Engineer: How does a nanobody grip a surface that mixes greasy side chains with charged groups and exposed backbone? That is the problem at this site on the bacterial UPF0102 protein EIL50_00425.

The target is: MSWRGSPKHVAYRKGVWGERLAALFLQLKGYRILARRYRTPVGELDVIAQKGAMIVAVEVKKRATLREAQEILAMCSHQRMYRALSFYLTHHGRYATYDIRLDGVCLGAWFFPVHMRGLSR

The starting binder is: QVQLQESGGGLVQAGGSLRLSCAASGSTSGILYMGWYRQAPGKQREFVAISLDKYTNYAGSVKGRFTISRDNAKNTVYLQMNSLEPEDTAVYYCNVRMPFGHYWGQGTQVTVSA

Predicted complex (target, then binder):
């Protein structure tokens, strides 16, 4: 279910700064950033990161509140994210044996990121 | 719990052709892509070809000679290998990617003699 139209439809845009903050936060947690704003014919990923033998697609949501960011993240298409990440793997064969995971990074007004690991089943 | 059954490998002279196939069975709901990798003696496993929905991609060394195709109804992927060269000699592995893991076949030997 996509979100509903209303006067409160004005979504906070993901900015370059929000994505940069999320990437820095992930780097401080030991992730290596492999790509940002990765566009493919099957979808776009905000961040692709690595930790150990795991390649992670990360969706970044920045909203007025952390709860709002988490709610919007919960509505993201996991299939789209998996397909885009799989496209990345087809072009980076050295990761052939790596596992994959979908994550989110949520930012509210106070810029305290929350890293949500494993968004799908 | 995906089982992969590979077939079609063997010995062929340079310039010849082989067709590999790999059937996936078991819990196959949610397959993201199916593809082929290979490993020559003393080398790392390397990407050969992948089928992701209607998109296909190939390693540069096999472009124009190999063709991947997929029968989604049978969860089967094929690799048509034409104009084979001795450098194509390797164990070829079927690969199936799922959201929470990936699966590899046991491999099938392809040997291309000069």
């Amino acid at each position: 279910m996509s979100w509903r139209g209303s006067p409160k439809h004005v979504a906070y845009r993901k900015g370059v700064w929000g994505e940069r903050l999320a990437a820095l936060f992930l780097q401080l947690k030991g992730y290596r950033i492999l790509a940002r704003r990765y566009r493919t014919p099957v979808g776009e990923l905000d961040v692709i990161a690595q930790k150990g033998a795991m390649i992670v697609a990360v969706e970044v949501k920045k909203r007025a509140t952390l709860r709002e960011a988490q709610e919007i993240l919960a509505m993201c298409s996991h299939q789209r994210m998996y397909r885009a990440l799989s496209f990345y793997l087809t072009h980076h064969g050295r990761y052939a044996t790596y596992d994959i995971r979908l994550d989110g990074v949520c930012l509210g007004a106070w810029f305290f990121p929350v890293h949500m690991r494993g968004l799908s089943r | 719990q995906v089982q992969l059954q590979e077939s079609g490998g063997g010995l062929v002279q340079a310039g010849g052709s082989l067709r590999l196939s790999c059937a996936a069975s078991g819990s196959t709901s949610g397959i993201l892509y199916m593809g082929w990798y290979r490993q020559a003696p003393g080398k790392q496993r390397e990407f050969v070809a992948i089928s992701l929905d209607k998109y296909t991609n190939y390693a540069g060394s096999v472009k124009g000679r190999f063709t991947i195709s997929r029968d989604n109804a049978k969860n089967t992927v094929y690799l048509q290998m034409n104009s084979l060269e001795p450098e194509d000699t390797a164990v070829y592995y079927c690969n199936v990617r799922m959201p929470f893991g990936h699966y590899w076949g046991q491999g099938t030997q392809v040997t291309v003699s000069a």

Analyst: All structures and outcomes here are predictions, with no measured affinities behind them. Numbering is sequential along each chain, rather than following an antibody scheme, and every edit is on the binder.

Engineer: What does L52F/Y55W/G101R do?

Analyst: The predicted effect is strongly positive, and this becomes the working design. In CDR2, F52 keeps leucine's contacts with target S86 and F87 and adds V42, R83 and T90. W55 still covers target P41 and V42 while reaching F87 and H91. The larger aromatics probably fill this loop and helix surface better. R101, like the glycine before it, makes no lasting contact, though no edit's share is isolated.

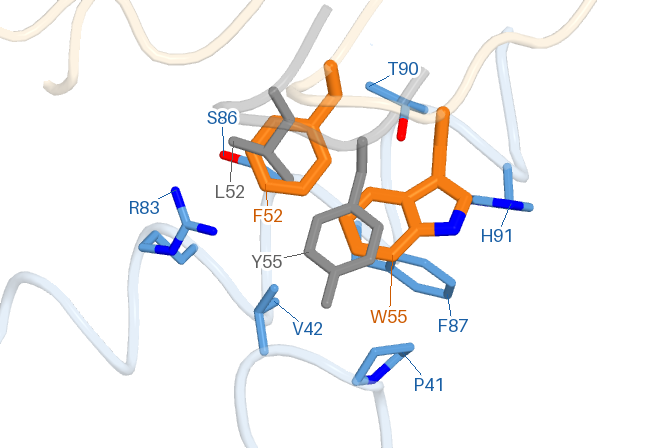
L52F/Y55W near target P41, V42, F87 and H91, with old side chains gray, new ones orange and target residues blue. Only one of the repeated predictions is pictured each time, with dashes for its possible hydrogen bonds; some don't hold up in repeat predictions, and the text doesn't count them.

Engineer: From there, what about L32D/F52Y/D53S?

Analyst: It has a large negative predicted effect. In CDR1, D32 gives up leucine's contact with target Y82, while S53 loses the salt bridge to target R83. Y52 gains a hydrogen bond to that arginine's backbone but leaves target V42, apparently a poor exchange.

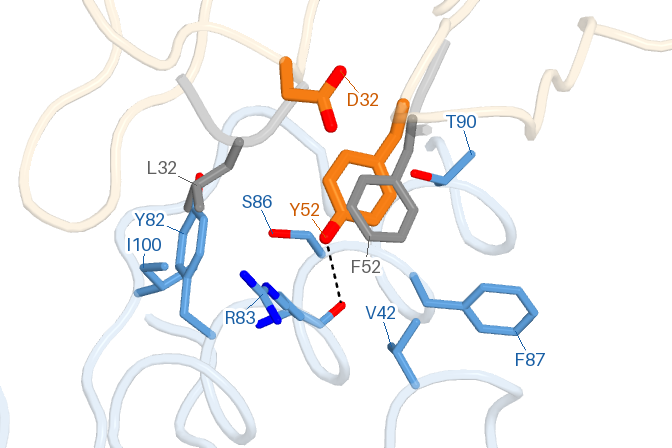
F52Y and L32D with target V42, Y82, R83 and F87.

Engineer: And Y33W/W55K/R97L?

Analyst: The predicted effect is strongly negative, with no reliable placement of the binder. Before, Y33 lies against the target helix, W55 covers the patch around target V42, and R97 in CDR3 hydrogen-bonds to the backbone of target Y98. Crowding, lost ring packing or the missing donor could each contribute.

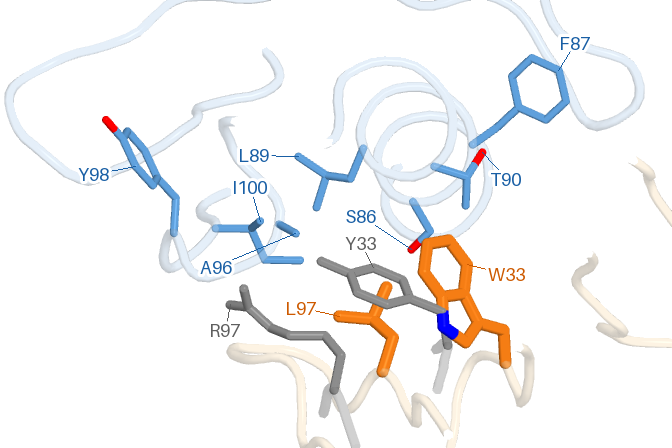
Y33W and R97L with target S86, L89, T90 and Y98.

Engineer: How does F52W/N57S/R97E fare?

Analyst: Its predicted effect is sharply negative, and the pose is uncertain. Tryptophan may be too bulky for F52's place, and serine too short for N57's bond to the backbone of target T90. Glutamate reverses R97's charge and cannot donate hydrogen bonds as arginine does.

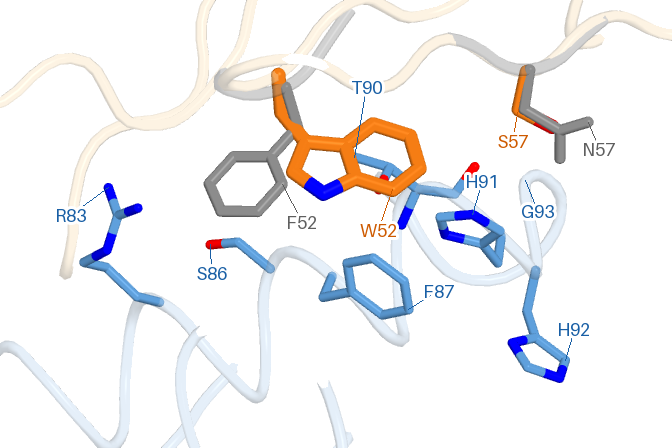
F52W and N57S overlaid on the earlier pose, near target F87, T90 and H91.

Engineer: What happens with W55Y/R97I/H102S?

Analyst: A large negative effect is predicted, without a dependable pose. The ring at 55 shrinks, and both R97 and H102, which bond to the target backbone around Y98, are replaced. That may loosen both ends of the interface.

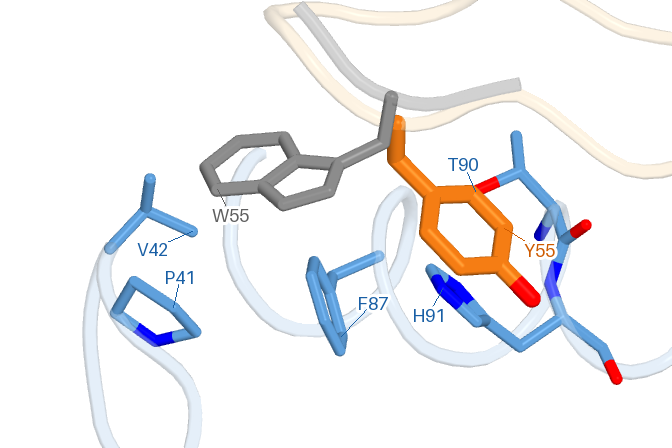
W55Y overlaid on the earlier pose, near target P41, V42, F87 and H91.

Engineer: What about Y33F/F100T/H102N?

Analyst: The predicted effect is positive, so these edits join the working design. F33 stays against target S86, L89 and T90 but loses tyrosine's packing and backbone bond at A96. T100 drops the contact with target R121. N102 keeps a backbone bond to target T97, though not Y98. R97 now also bonds to target A96's backbone. Shedding a partly buried hydroxyl might help, but the contacts do not clearly explain the gain.

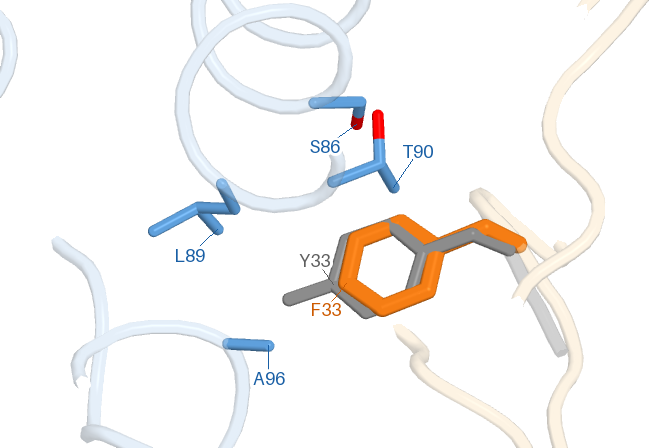
Y33F with target S86, L89, T90 and A96.

Engineer: And N57L/R97Y/P99M on that design?

Analyst: The predicted effect is strongly negative, and the binder's position is unresolved. Leucine cannot make N57's bond to target T90, and tyrosine is unlikely to reproduce R97's bonds to target A96 and Y98. Replacing proline beside target Y82 may also loosen CDR3.

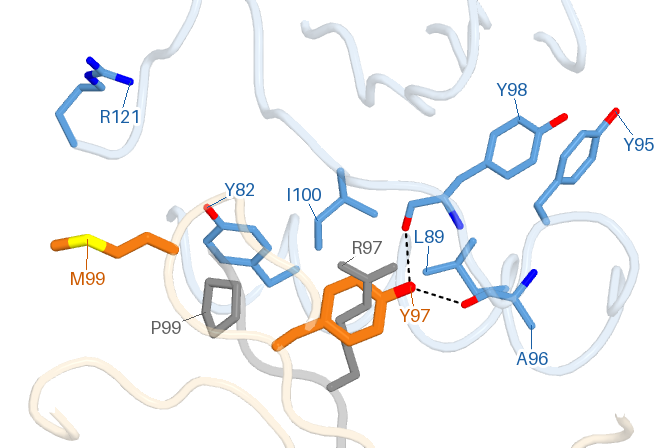
R97Y and P99M with target Y82, A96, Y98 and I100.

Engineer: What comes of F33I/W55T/T100G?

Analyst: This design has a large negative predicted effect. The binder shifts, with I33 meeting target Y82 instead of S86, L89 and T90. T55 only grazes target V42, where tryptophan covers a broad patch. A new backbone bond from G100 to target Y82 seems too little to replace the rings.

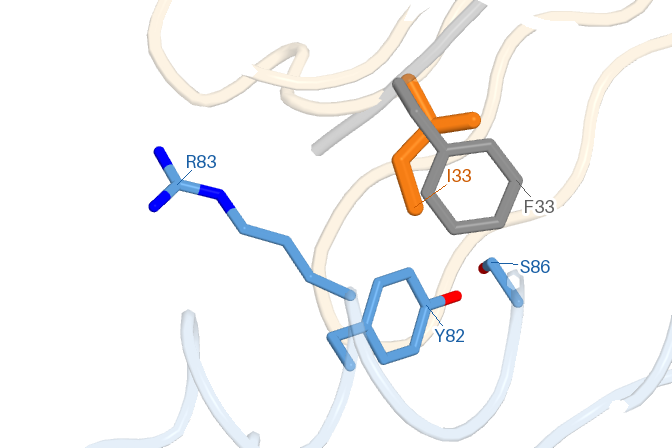
F33I with target Y82, R83 and S86.

Engineer: How about I50V/F52Y/P99D?

Analyst: The predicted effect is heavily negative. In an altered pose, V50 only brushes target T90, where isoleucine rests against it, and Y52 retains only target R83. D99 skims target Y82, putting a charge where proline offers a nonpolar surface.

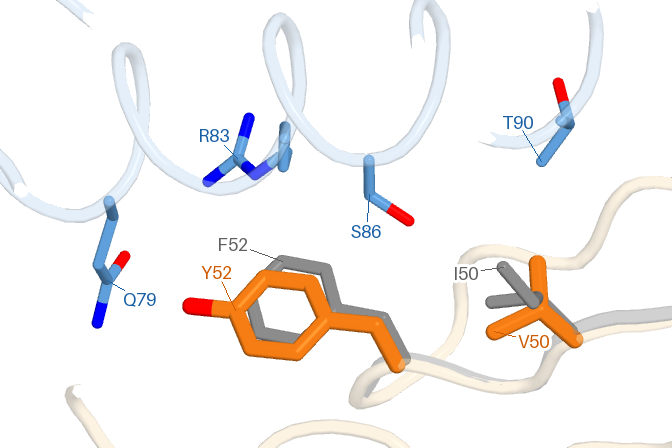
F52Y and I50V with target Q79, R83, S86 and T90.

Engineer: What does L32V/F33Y/N102H give?

Analyst: A strongly negative predicted effect, with no trustworthy pose. Y33 and H102 both occur in earlier working designs, which casts suspicion on shortening L32 beside target Y82. But they now accompany T100, so the cause remains open.

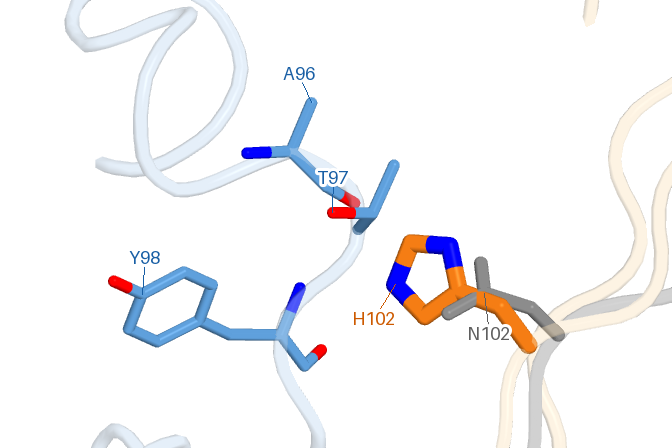
N102H with target A96, T97 and Y98.

Engineer: And L32H/F52Y/P99V?

Analyst: Here the predicted effect is large and negative. H32 and V99 both still meet target Y82. Y52, however, keeps only target S86 and T90, losing V42, R83 and F87, and R97 comes off target I100. The added hydroxyl may prevent the ring from seating as phenylalanine does.

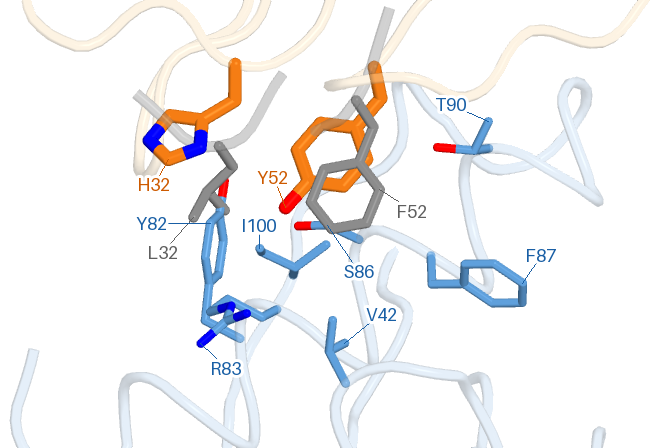
F52Y and L32H with target V42, Y82, S86 and F87.

Engineer: Where does I50T/F52Y/P99W lead?

Analyst: To a strongly negative predicted effect. T50 trades packing against target T90 for a bond to its backbone, and Y52 loses target V42 and R83. W99 reaches beyond target Y82 to H78, Q79 and S120, but extra contact at the edge apparently cannot offset a disturbed centre.

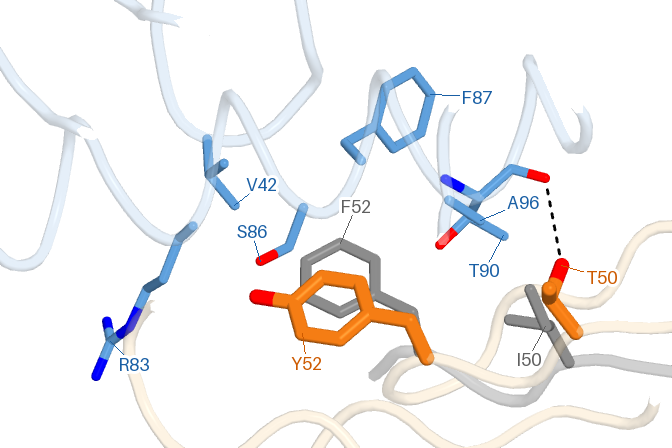
F52Y and I50T with target V42, R83, F87 and T90.

Engineer: What about D53E/W55I/N57P?

Analyst: The effect is predicted to be sharply negative. E53 preserves the salt bridge to target R83, but I55 holds only target F87, leaving P41, V42 and H91. P57 touches target T90 without asparagine's hydrogen bond. Those losses seem likelier causes than the longer acid.

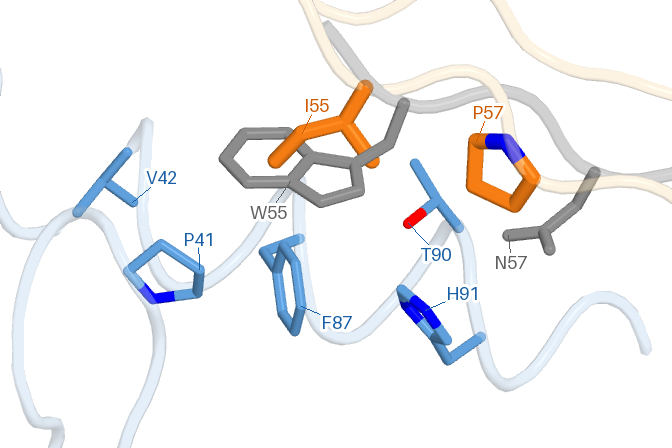
W55I and N57P with target P41, V42, F87, T90 and H91.

Engineer: How does L32F/F52M/N57Q do?

Analyst: Its predicted effect is strongly negative. The binder moves, though F32 stays on target Y82. M52 keeps target V42 and R83 but loses S86, F87 and T90, while Q57 lies against target F87 instead of bonding to T90. A flexible chain may substitute poorly for the flat ring at 52.

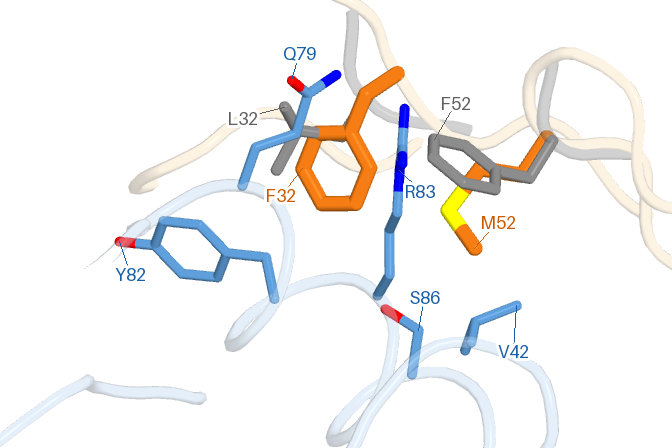
F52M and L32F with target V42, Y82, R83 and S86.

Engineer: And F52D/R97V/P99Y?

Analyst: A large negative effect is predicted. The pose changes, and D52 swaps broad packing for a salt bridge to target R83 and a hydrogen bond to Q79. V97 touches target I100 without arginine's backbone bonds, and Y99 adds target S120 to Y82. The new polar pairings probably cannot repay what is lost.

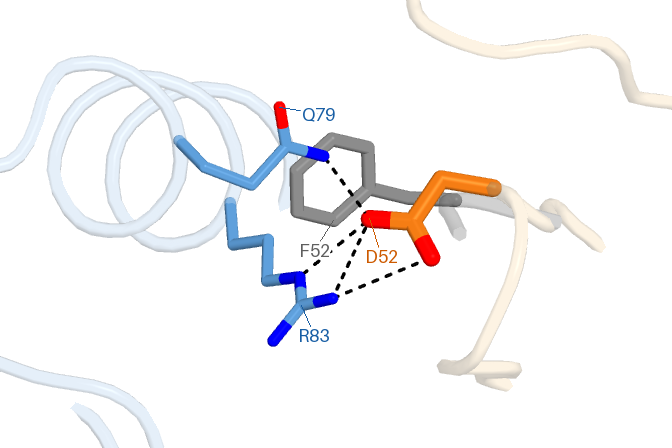
F52D with target Q79 and R83.

Engineer: What happens with F33V/I50R/F52Y?

Analyst: The predicted effect is strongly negative, and no convincing pose emerges. F33, I50 and F52 all lie against target T90 in the working design. Removing a ring while adding a charge and a hydroxyl plausibly disrupts that nonpolar cluster.

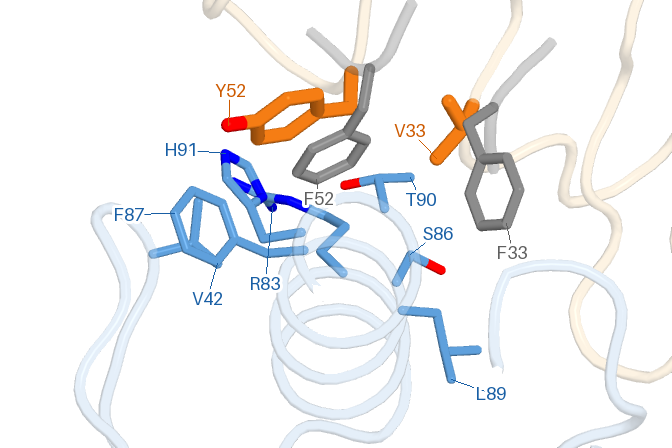
F52Y and F33V with target S86, F87, L89 and T90.

Engineer: Which design is best overall?

Analyst: The one carrying Y33F/L52F/Y55W/F100T/G101R/H102N, which is predicted to be far better than the start and has a confidently modelled interface.

Its sequence is: QVQLQESGGGLVQAGGSLRLSCAASGSTSGILFMGWYRQAPGKQREFVAISFDKWTNYAGSVKGRFTISRDNAKNTVYLQMNSLEPEDTAVYYCNVRMPTRNYWGQGTQVTVSA

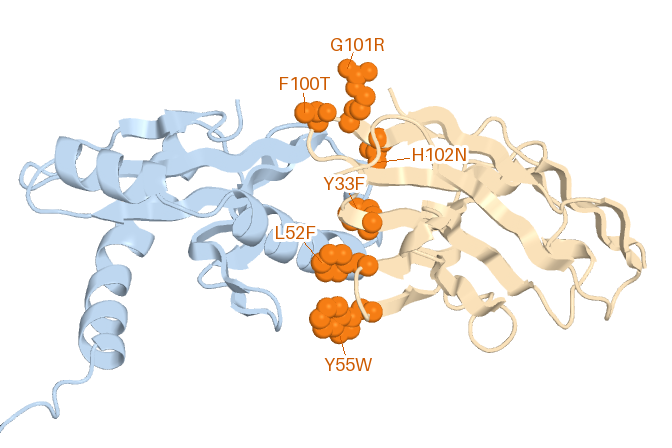
The whole final complex, with the target pale blue, the binder pale orange and side chains that differ from the start as orange spheres.

Engineer: So what does this target want from a binder?

Analyst: The predictions favor an aromatic, nonpolar centre: binder F33 against target S86, L89 and T90, binder F52 between target V42 and the helix, and binder W55 across target P41, V42, F87 and H91. Binder I50 adds packing at target T90, L32 and P99 meet target Y82, and framework Y37 and W104 rest on target T97.

Around that centre, they favor an acid at binder 53 for target R83, and hydrogen-bond donors for the target backbone: binder N57 for T90, binder R97 for A96 and Y98, and binder N102 for T97.

They disfavor designs that shrink W55, replace R97, put polar groups at 50, or exchange F52 for something else, even tyrosine. Because the edits come in groups, each preference is an inference, but new contacts repeatedly fail to make up for lost central packing in the predictions.